Target: an FHA domain-containing protein from Pseudomonadota, possibly a single domain of it: MASLSQLVDSVVVTTFEVDKPEVRVGRRADNDIRIDEISVSGHHALIECVANAYLEGTVDYYITDRSSTNGTFVNDLRISDRQRLNSGDRVRIGWNEFRFVDEDESAMEKTAYILD

Starting antibody Fv, numbered sequentially along each chain: VH: EVQLVESGGGLVQPGGSLRLSCAASGFTISYYSMSWVRQAPGKGLEWVATILSTRDETYYLDSVKGRFTISRDSSKNTLYLQMNSLRAEDTAVYYCAPESEYGASYWGQGTLVTVSS VL: DIQMTQSPSSLSASVGDRVTITCKASQNIENEVAWYQQKPGKAPKTLIYLTSFLHTGVPSRFSGSGSGTDFTLTISSLQPEDFATYFCLQDYDLSETFGQGTKVEIK

Folding the sequences together gives this model.
């Protein structure tokens, strides 16, 4: 289970589920996550869920900028290529701040410690 | 392997109805905004309808609005196009596909609808 | 409705030629253009989306460019398998509009 929670002044105002293989993010209505705000491009970014080749039953999350005008940022760094998302990462889409949470990543980390 | 298979086409008289189906395997229809696109014999492509993945909002070509209804059934992994009040100009091969901005870009082989007296 | 005017309607070319196909939109559509390839009797295949992004498995000889109202599909060195009809599509407003198509034929 993963989510992208929008932050305004460090307060979560909206939470979006990231629960399918491809999640389109942008201003236009046909995006899976619609951010109707002028700094966001029509089709701004894509979030992908990819099956983990090493840990059966787990997925990795990636984000790609779709040539947006104002950029996509992960932990304050503008991304230029496909970027892996980790639980707790801060994502900025134009002027809009989000926190990415992957509950399965947290559970997987606990399981990995137990098996070691 | 991903497959989209359209069915339900056939010969129908003007004013008749047909229901097209697009059955998916290896591909979960409800995860994607899905479209119907048609092509009259010897003609170009024409978008017909779209259903969004998250809000069940629907959009239609003006000439089919009020006559056609796009829908999906997640339990059957199937997209539908209910076509009522069919006209000769609706004669075409009908394709289903996810919207082009997805990385997943799969098209079925199409199903022929012929509207003729 | 946003009109997409594709040109040329057909062209003849030889293997190895550089081919350019254009689409003009009746209004500014930012970068919301896709390009499709269709061979006779086959379903369309997506080549490019958002003006310049190549779809998975599409050869690098295909490229897209443009912005606003003018968009271009380029095939840098035409191959035998590239003889087909090509369509542009706008996805800017809540409806979609295809160009009328460009048939690329062997000279």
């Amino acid at each position: 289970m993963a989510s992208l929670s929008q932050l305004v002044d460090s307060v979560v105002v909206t939470t979006f589920e990231v629960d399918k293989p491809e999640v389109r993010v942008g201003r236009r209505a046909d995006n899976d996550i619609r951010i109707d705000e002028i700094s966001v491009s029509g089709h701004h970014a894509l979030i992908e869920c990819v099956a983990n080749a090493y840990l059966e039953g787990t997925v990795d999350y990636y984000i790609t900028d779709r040539s947006s005008t104002n950029g996509t940022f992960v932990n304050d760094l503008r991304i230029s290529d496909r970027q892996r998302l980790n639980s707790g990462d801060r994502v900025r889409i134009g002027w809009n701040e989000f926190r990415f949470v992957d509950e399965d990543e947290s559970a997987m980390e606990k399981t990995a410690y137990i098996l070691d | 392997e991903v497959q989209l298979v359209e069915s339900g086409g056939g010969l129908v008289q003007p004013g008749g109805s047909l229901r097209l189906s697009c059955a998916a395997s290896g591909f979960t229809i409800s995860y994607y905004s899905m479209s119907w696109v048609r092509q009259a014999p010897g003609k170009g492509l024409e978008w017909v309808a779209t259903i969004l993945s998250t809000r069940d909002e629907t959009y239609y070509l003006d000439s089919v609005k009020g006559r056609f209804t796009i829908s999906r059934d997640s339990s059957k992994n199937t997209l539908y196009l209910q076509m009522n009040s069919l006209r000769a100009e609706d004669t075409a091969v009908y394709y289903c596909a996810p919207e082009s901005e997805y990385g997943a870009s799969y098209w079925g082989q199409g199903t022929l609808v012929t509207v003729s007296s | 409705d946003i009109q997409m005017t594709q040109s040329p309607s057909s062209l003849s070319a030889s293997v190895g030629d550089r081919v350019t196909i254009t689409c003009k939109a009746s209004q500014n559509i930012e970068n919301e253009v896709a390009w499709y390839q269709q061979k006779p009797g086959k379903a369309p295949k997506t080549l490019i989306y958002l003006t310049s992004f190549l779809h998975t498995g599409v050869p690098s000889r295909f490229s897209g460019s443009g912005s606003g109202t003018d968009f271009t599909l380029t095939i840098s060195s035409l191959q035998p398998e590239d003889f087909a009809t090509y369509f542009c599509l706008q996805d800017y407003d809540l409806s979609e509009t295809f160009g009328q198509g460009t048939k690329v034929e062997i000279k």

All structures and effects on binding described here were computed, and none was measured.

Predicted consequence of heavy-chain Y31S: weakened binding. In CDR-H1, Y31 had rested against the target's K20 and P21, and with serine there the complex could not be modelled reliably. A broad aromatic ring can cover a proline and the aliphatic stem of a lysine, and serine was probably too small to do so. The starting design remained the template.

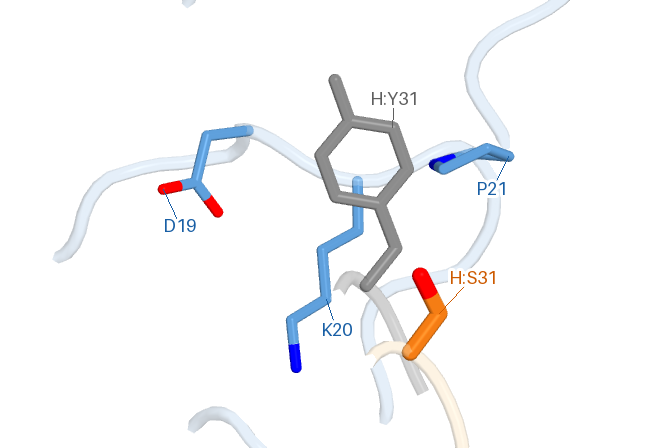
Heavy-chain Y31S beside target D19, K20 and P21, with the old side chain gray, the new one orange and target residues blue. In every panel, a dashed line is a polar contact in that particular model; the text goes by what most predictions agree on, which may be fewer bonds.

Relative to the template, light-chain L50F made the predicted interaction with the target much weaker. The CDR-L2 leucine had nestled against target H43 and R66. Phenylalanine kept the position hydrophobic while making it flatter and more rigid, but the candidate had no dependable placement on the target, so no particular contact could be blamed. It was dropped.

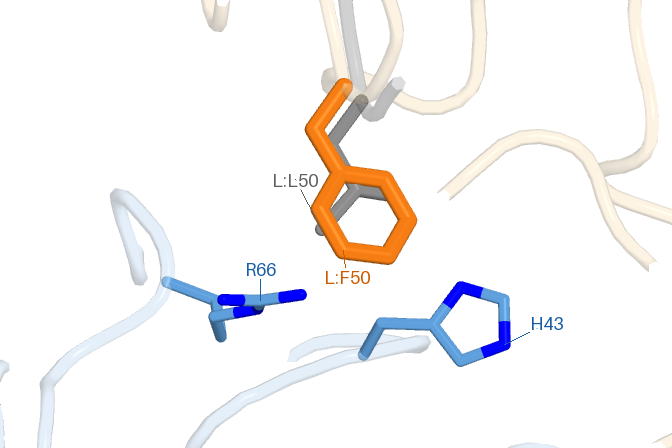
Light-chain L50F with target H43 and R66.

For the light-chain Y92P candidate, we expected binding to be stronger than the template's. Y92, in CDR-L3, had made a backbone hydrogen bond to target R28. Proline only grazed that residue, while light-chain E32 gained packing against it. The tyrosine ring was evidently dispensable, and proline may have helped by restraining the loop, although the contacts alone did not account for the gain. This candidate became the template.

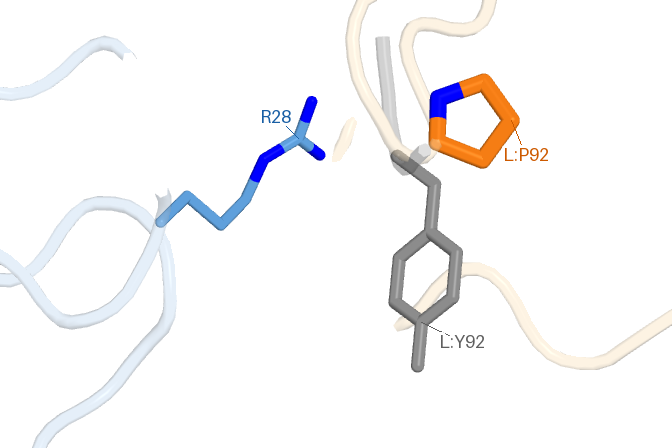
Light-chain Y92P with target R28.

Per the model, heavy-chain S53A together with heavy-chain E99I probably impaired recognition of the target severely. S53 in CDR-H2 had hydrogen-bonded to target K20 and D32. E99 in CDR-H3 had formed a salt bridge with target R24, while lying close to the like-charged D30. Neither replacement side chain could keep those polar bonds, and no reliable complex emerged. Any relief of repulsion from D30 was apparently insufficient. The two mutations could not be judged separately, and both were discarded.

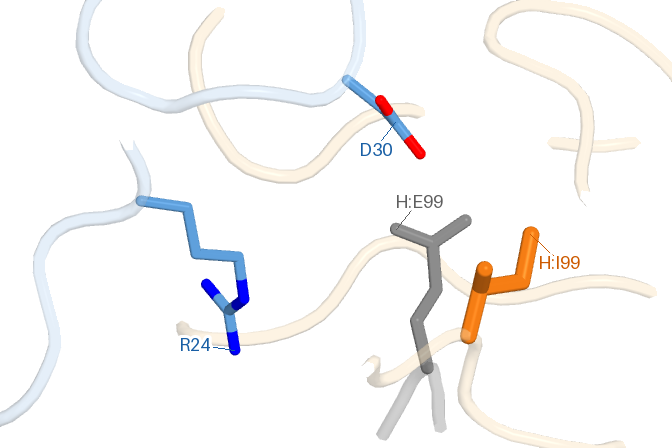
Heavy-chain E99I with target R24 and D30.

Checked heavy-chain S53V in silico; it looked like a major downgrade. This time the serine that bonded to target K20 and D32 was changed alone, and the binding arrangement again became uncertain. Valine has no hydroxyl and puts a branched, nonpolar group beside charged residues, which suggested that this spot needed a small polar side chain. S53 stayed.

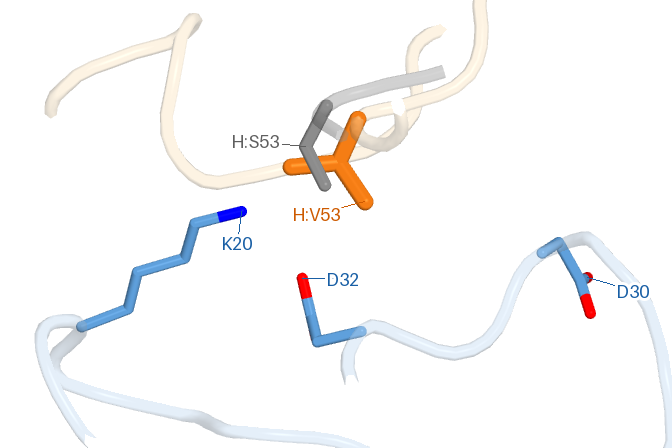
Heavy-chain S53V with target K20, D30 and D32.

In the light-chain E30Q candidate, predicted recognition of the target was far poorer. E30 in CDR-L1 had made a salt bridge with target R27, and the glutamine version could not be positioned with any certainty. Because glutamine has nearly the same shape as glutamate, the missing negative charge was the likeliest cause. The template was unchanged.

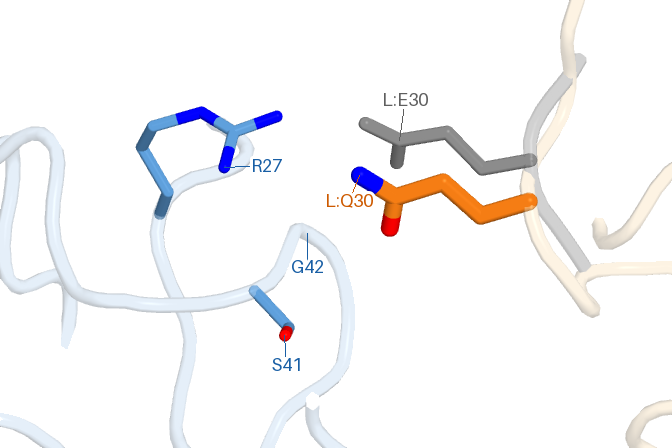
Light-chain E30Q, laid onto the earlier design's pose, with target R27, S41 and G42.

Computed consequence of light-chain L50F, now on the template carrying light-chain P92: greatly weakened binding. As before, leucine's packing against target H43 and R66 gave way to a complex too uncertain to interpret. The altered CDR-L3 had not made phenylalanine acceptable, and the candidate was set aside.

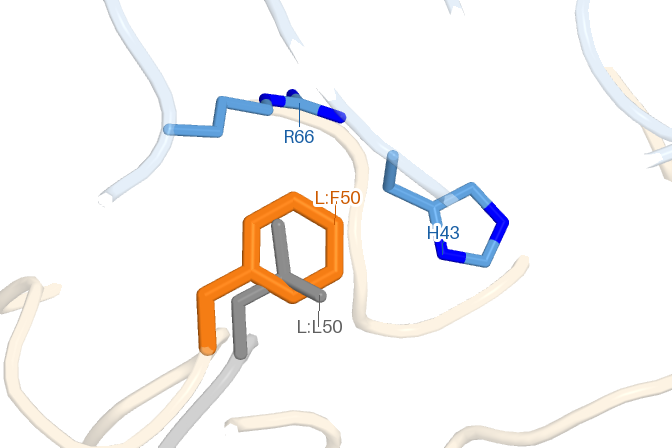
Light-chain L50F, on the P92 template, with target H43 and R66.

Compared with the template, light-chain L50R plus light-chain S52A made the modelled interaction much weaker. L50 had lain against target H43 and R66, whereas its CDR-L2 neighbour S52 had only brushed target S67. The candidate yielded no trustworthy structure. An arginine facing the target's R66 could have introduced repulsion, but a contribution from S52A was not excluded. Neither mutation was kept.

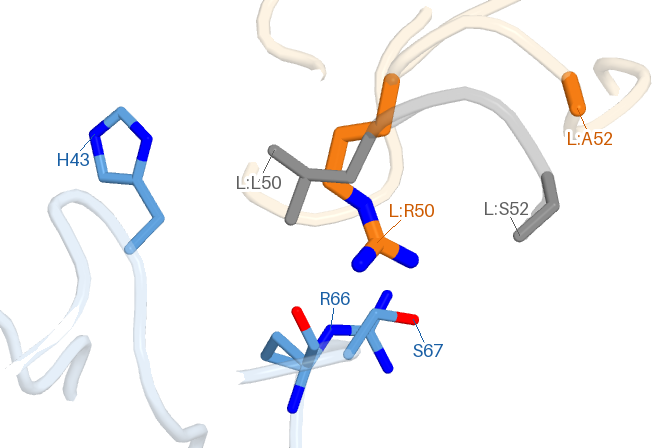
Light-chain L50R and S52A with target H43, R66 and S67.

With heavy-chain Y102L and light-chain L50Y combined, we expected stronger binding than the template's. In CDR-H3, Y102 had packed against target E22 and R24 and hydrogen-bonded to R24. L102 instead lay against E22, L46 and E48 on the target's strands and made a backbone hydrogen bond to E22. Light-chain Y50 kept the leucine's contacts with target H43 and R66.

The surrounding interface shifted too. Target E22 gained packing from heavy-chain Y32, a hydrogen bond from heavy-chain S100 and a backbone hydrogen bond from heavy-chain E101. Heavy-chain S33 and E101 lost their bonds to target R24, and heavy-chain S53 lost its bond to target K20. A closer fit of CDR-H3 around E22 may have outweighed those losses, though neither mutation could be credited alone. Acceptance of tyrosine here also suggested that bulk alone had not explained the L50F results. Both mutations entered the template.

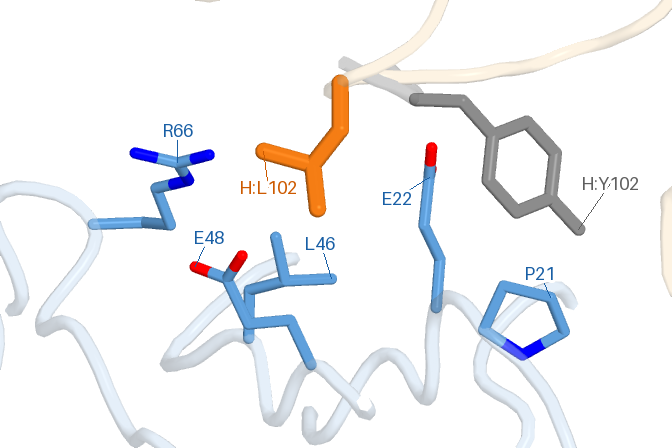
Heavy-chain Y102L, with the old binder laid onto the new pose, beside target P21, E22, L46, E48 and R66.

According to the model, heavy-chain E101Y probably did serious harm to recognition of the target. In the new template, this CDR-H3 glutamate had packed against target R24 and L46, formed a salt bridge with R66 and bonded to E22 through the backbone. The tyrosine candidate had no well-defined binding mode. Removing an acid from between two arginines was a plausible reason, and E101 was retained.

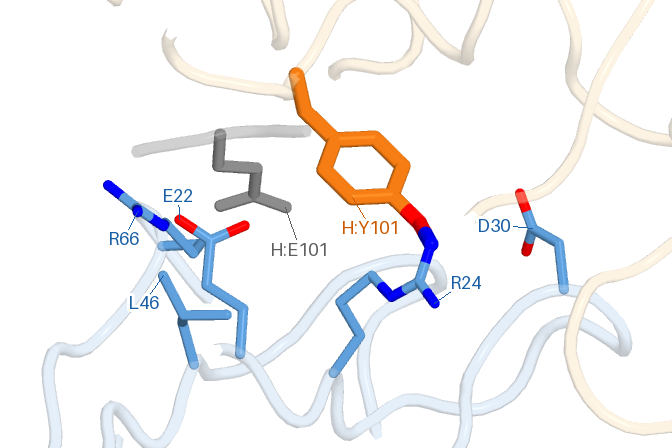
Heavy-chain E101Y with target E22, R24, D30, L46 and R66.

Evaluated heavy-chain S33N computationally; it looked like an upgrade. The CDR-H1 serine had by now been only in marginal contact with target R24 and D30. Asparagine, longer and carrying an amide, reached the backbone of D30 and hydrogen-bonded to it. That bond probably explained the gain, which came despite light-chain E32 losing its packing on target R28. The mutation was carried forward.

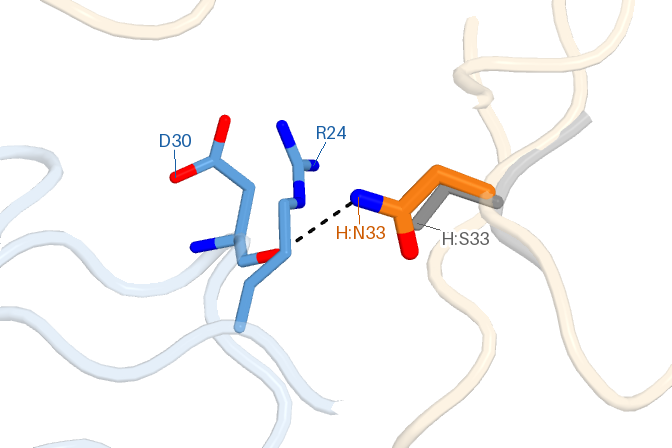
Heavy-chain S33N with target R24 and D30.

In the heavy-chain S100L candidate, modelled recognition of the target was poorer. The CDR-H3 serine had hydrogen-bonded to target E22, which leucine scarcely reached. A hydrogen bond that light-chain Y50 had by then acquired to target R24 also disappeared. A small hydroxyl seemed a better partner for the E22 carboxylate than a hydrocarbon side chain, and S100 stayed.

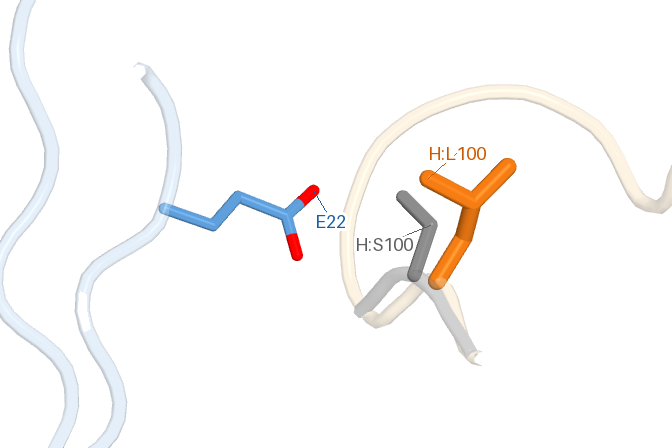
Heavy-chain S100L with target E22.

Predicted consequence of heavy-chain E101Y with heavy-chain A104M: weakened binding. Y101 preserved the backbone bond to target E22 and the packing on R24 and L46, but not the salt bridges that E101 made in this template with both R24 and R66. Position 104, also in CDR-H3, had no persistent target contact as either alanine or methionine. Heavy-chain Y31 and S53 gained hydrogen bonds to target R24, and light-chain E32 gained a salt bridge to target R28, while light-chain Y50 lost its bond to R24. These additions apparently did not make up for the missing charge, and the pair was rejected.

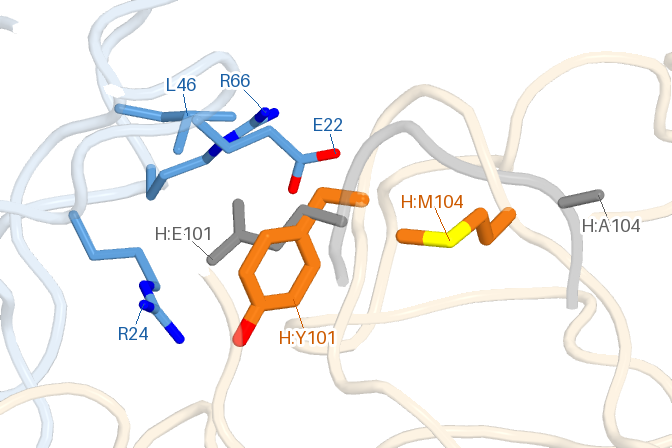
Heavy-chain E101Y and A104M with target E22, R24, L46 and R66.

Relative to the template, heavy-chain L52Y and S53H together made the computed interaction far weaker. In CDR-H2, L52 had sat against target D30 and S53 had hydrogen-bonded to target D32. With two rings in their place, the antibody could not be seated reliably. Crowding against this acidic loop was possible, but the individual effects were unresolved. The template stood.

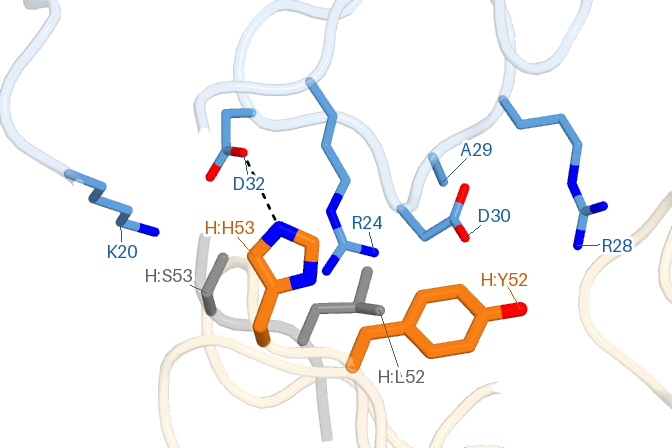
Heavy-chain L52Y and S53H with target K20, R24, R28, A29, D30 and D32.

For the candidate with heavy-chain S100N and light-chain Y50Q, we expected binding to be much weaker than the template's. N100 lost the serine's hydrogen bond to target E22 and found no lasting substitute, so polarity alone seemed insufficient there. Q50 still lay against target R66 and bonded to the backbone of H43, but gave up the tyrosine's packing on H43 and its hydrogen bond to R24.

Elsewhere, the salt bridge from heavy-chain E99 to target R24 was lost, along with light-chain F53's packing on target S67 and light-chain D91's backbone bond to target R28. Light-chain E32 and D93 picked up contacts with R28, including a salt bridge from D93. Loosening around target E22 and R24 probably mattered more, though the blame could not be divided between the mutations. Both were dropped.

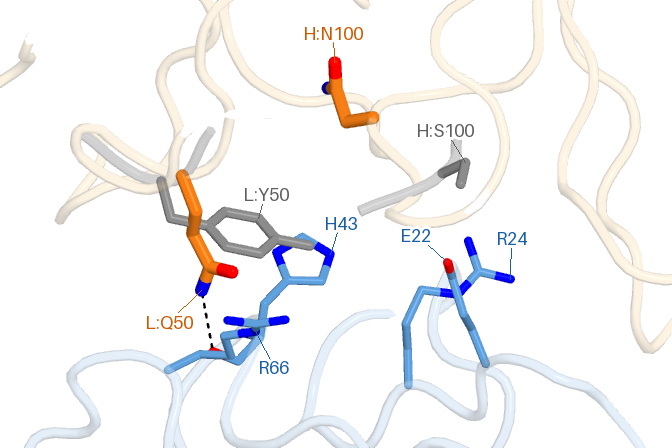
Light-chain Y50Q and heavy-chain S100N with target E22, R24, H43 and R66.

Per the model, heavy-chain T54V probably left recognition of the target intact. The CDR-H2 threonine had only skimmed target K20, N31 and D32, and the similarly shaped valine packed against D32. Unlike at the neighbouring S53, the hydroxyl here appeared to contribute little. With no clear gain, the template kept T54.

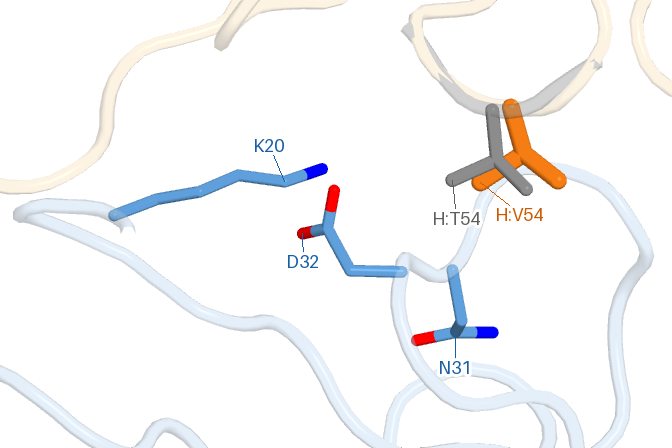
Heavy-chain T54V with target K20, N31 and D32.

Checked heavy-chain E101Y alone in silico, now on the template with heavy-chain N33; it looked like a steep downgrade. Tyrosine packed against target R24, L46 and R66, but both salt bridges and the backbone bond to E22 were gone. Light-chain N31 and E32 gained hydrogen bonds to the backbone of target R66 and H43, respectively, and light-chain D93 gained a salt bridge to target R28. Meanwhile, light-chain Y50 lost its bond to target R24 and light-chain L94 lost contact with target D30.

Every candidate containing E101Y had fared worse, suggesting that aromatic packing could not replace the charge. The contacts did not clearly explain why the drop had been milder alongside A104M. E101 remained.

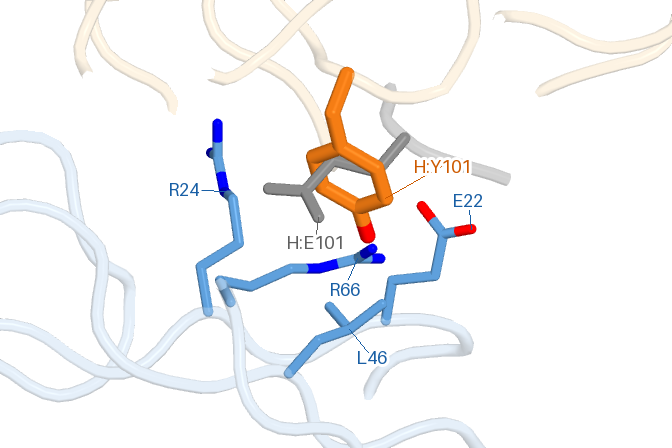
Heavy-chain E101Y, on the N33 template, with target E22, R24, L46 and R66.

In the heavy-chain G103K candidate, predicted recognition of the target was about the same. The CDR-H3 glycine had made a backbone hydrogen bond to target E22, whereas lysine made only glancing contact and formed no salt bridge despite its opposite charge. At target R28, light-chain E32 gained a salt bridge while light-chain D91 lost both its salt bridge and its backbone bond. The changes may have roughly cancelled, and G103 was kept.

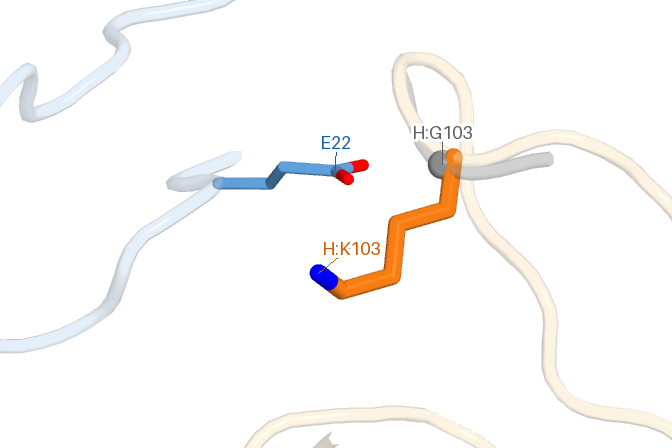
Heavy-chain G103K with target E22.

The best design overall carried heavy-chain S33N and Y102L with light-chain L50Y and Y92P. It was predicted to bind far better than the starting antibody, with moderate confidence in the modelled interface. Its sequence was: VH: EVQLVESGGGLVQPGGSLRLSCAASGFTISYYNMSWVRQAPGKGLEWVATILSTRDETYYLDSVKGRFTISRDSSKNTLYLQMNSLRAEDTAVYYCAPESELGASYWGQGTLVTVSS VL: DIQMTQSPSSLSASVGDRVTITCKASQNIENEVAWYQQKPGKAPKTLIYYTSFLHTGVPSRFSGSGSGTDFTLTISSLQPEDFATYFCLQDPDLSETFGQGTKVEIK

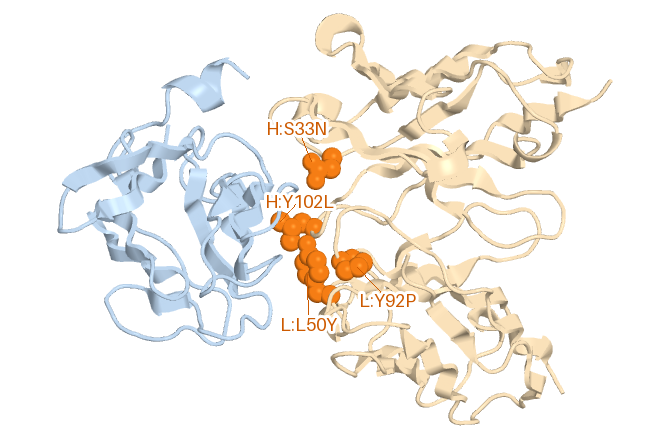
The whole final complex, with the target pale blue, the binder pale orange and the side chains that differ from the start shown as orange spheres.

Taken together, the predictions favored a CDR-H3 fitted closely to the target's strands. Heavy-chain S100 and the backbone of positions 101 to 103 hydrogen-bonded to target E22, heavy-chain E99 paired with target R24, and heavy-chain E101 bridged R24 and R66. Heavy-chain L102 covered target L46 and E48, while light-chain Y50 packed on target H43 and R66 and bonded to R24; these two were supported only as a pair.

On the target's loops, the predictions favored an aromatic heavy-chain Y31 over K20 and P21, an amide at heavy-chain 33 reaching the D30 backbone, and a small hydroxyl at heavy-chain 53 for D32. They also favored proline at light-chain 92 near target R28, and an acid at light-chain 30, although its salt bridge to target R27 was not seen in the final model. Heavy-chain 54 and 103 tolerated the replacements tried, without benefit. The changes to avoid, by these predictions, were neutralizing the acids that faced the target's arginines, enlarging heavy-chain S53 or S100, shrinking heavy-chain Y31 to serine, and putting phenylalanine at light-chain 50, where arginine and glutamine also fared poorly in combination with other mutations.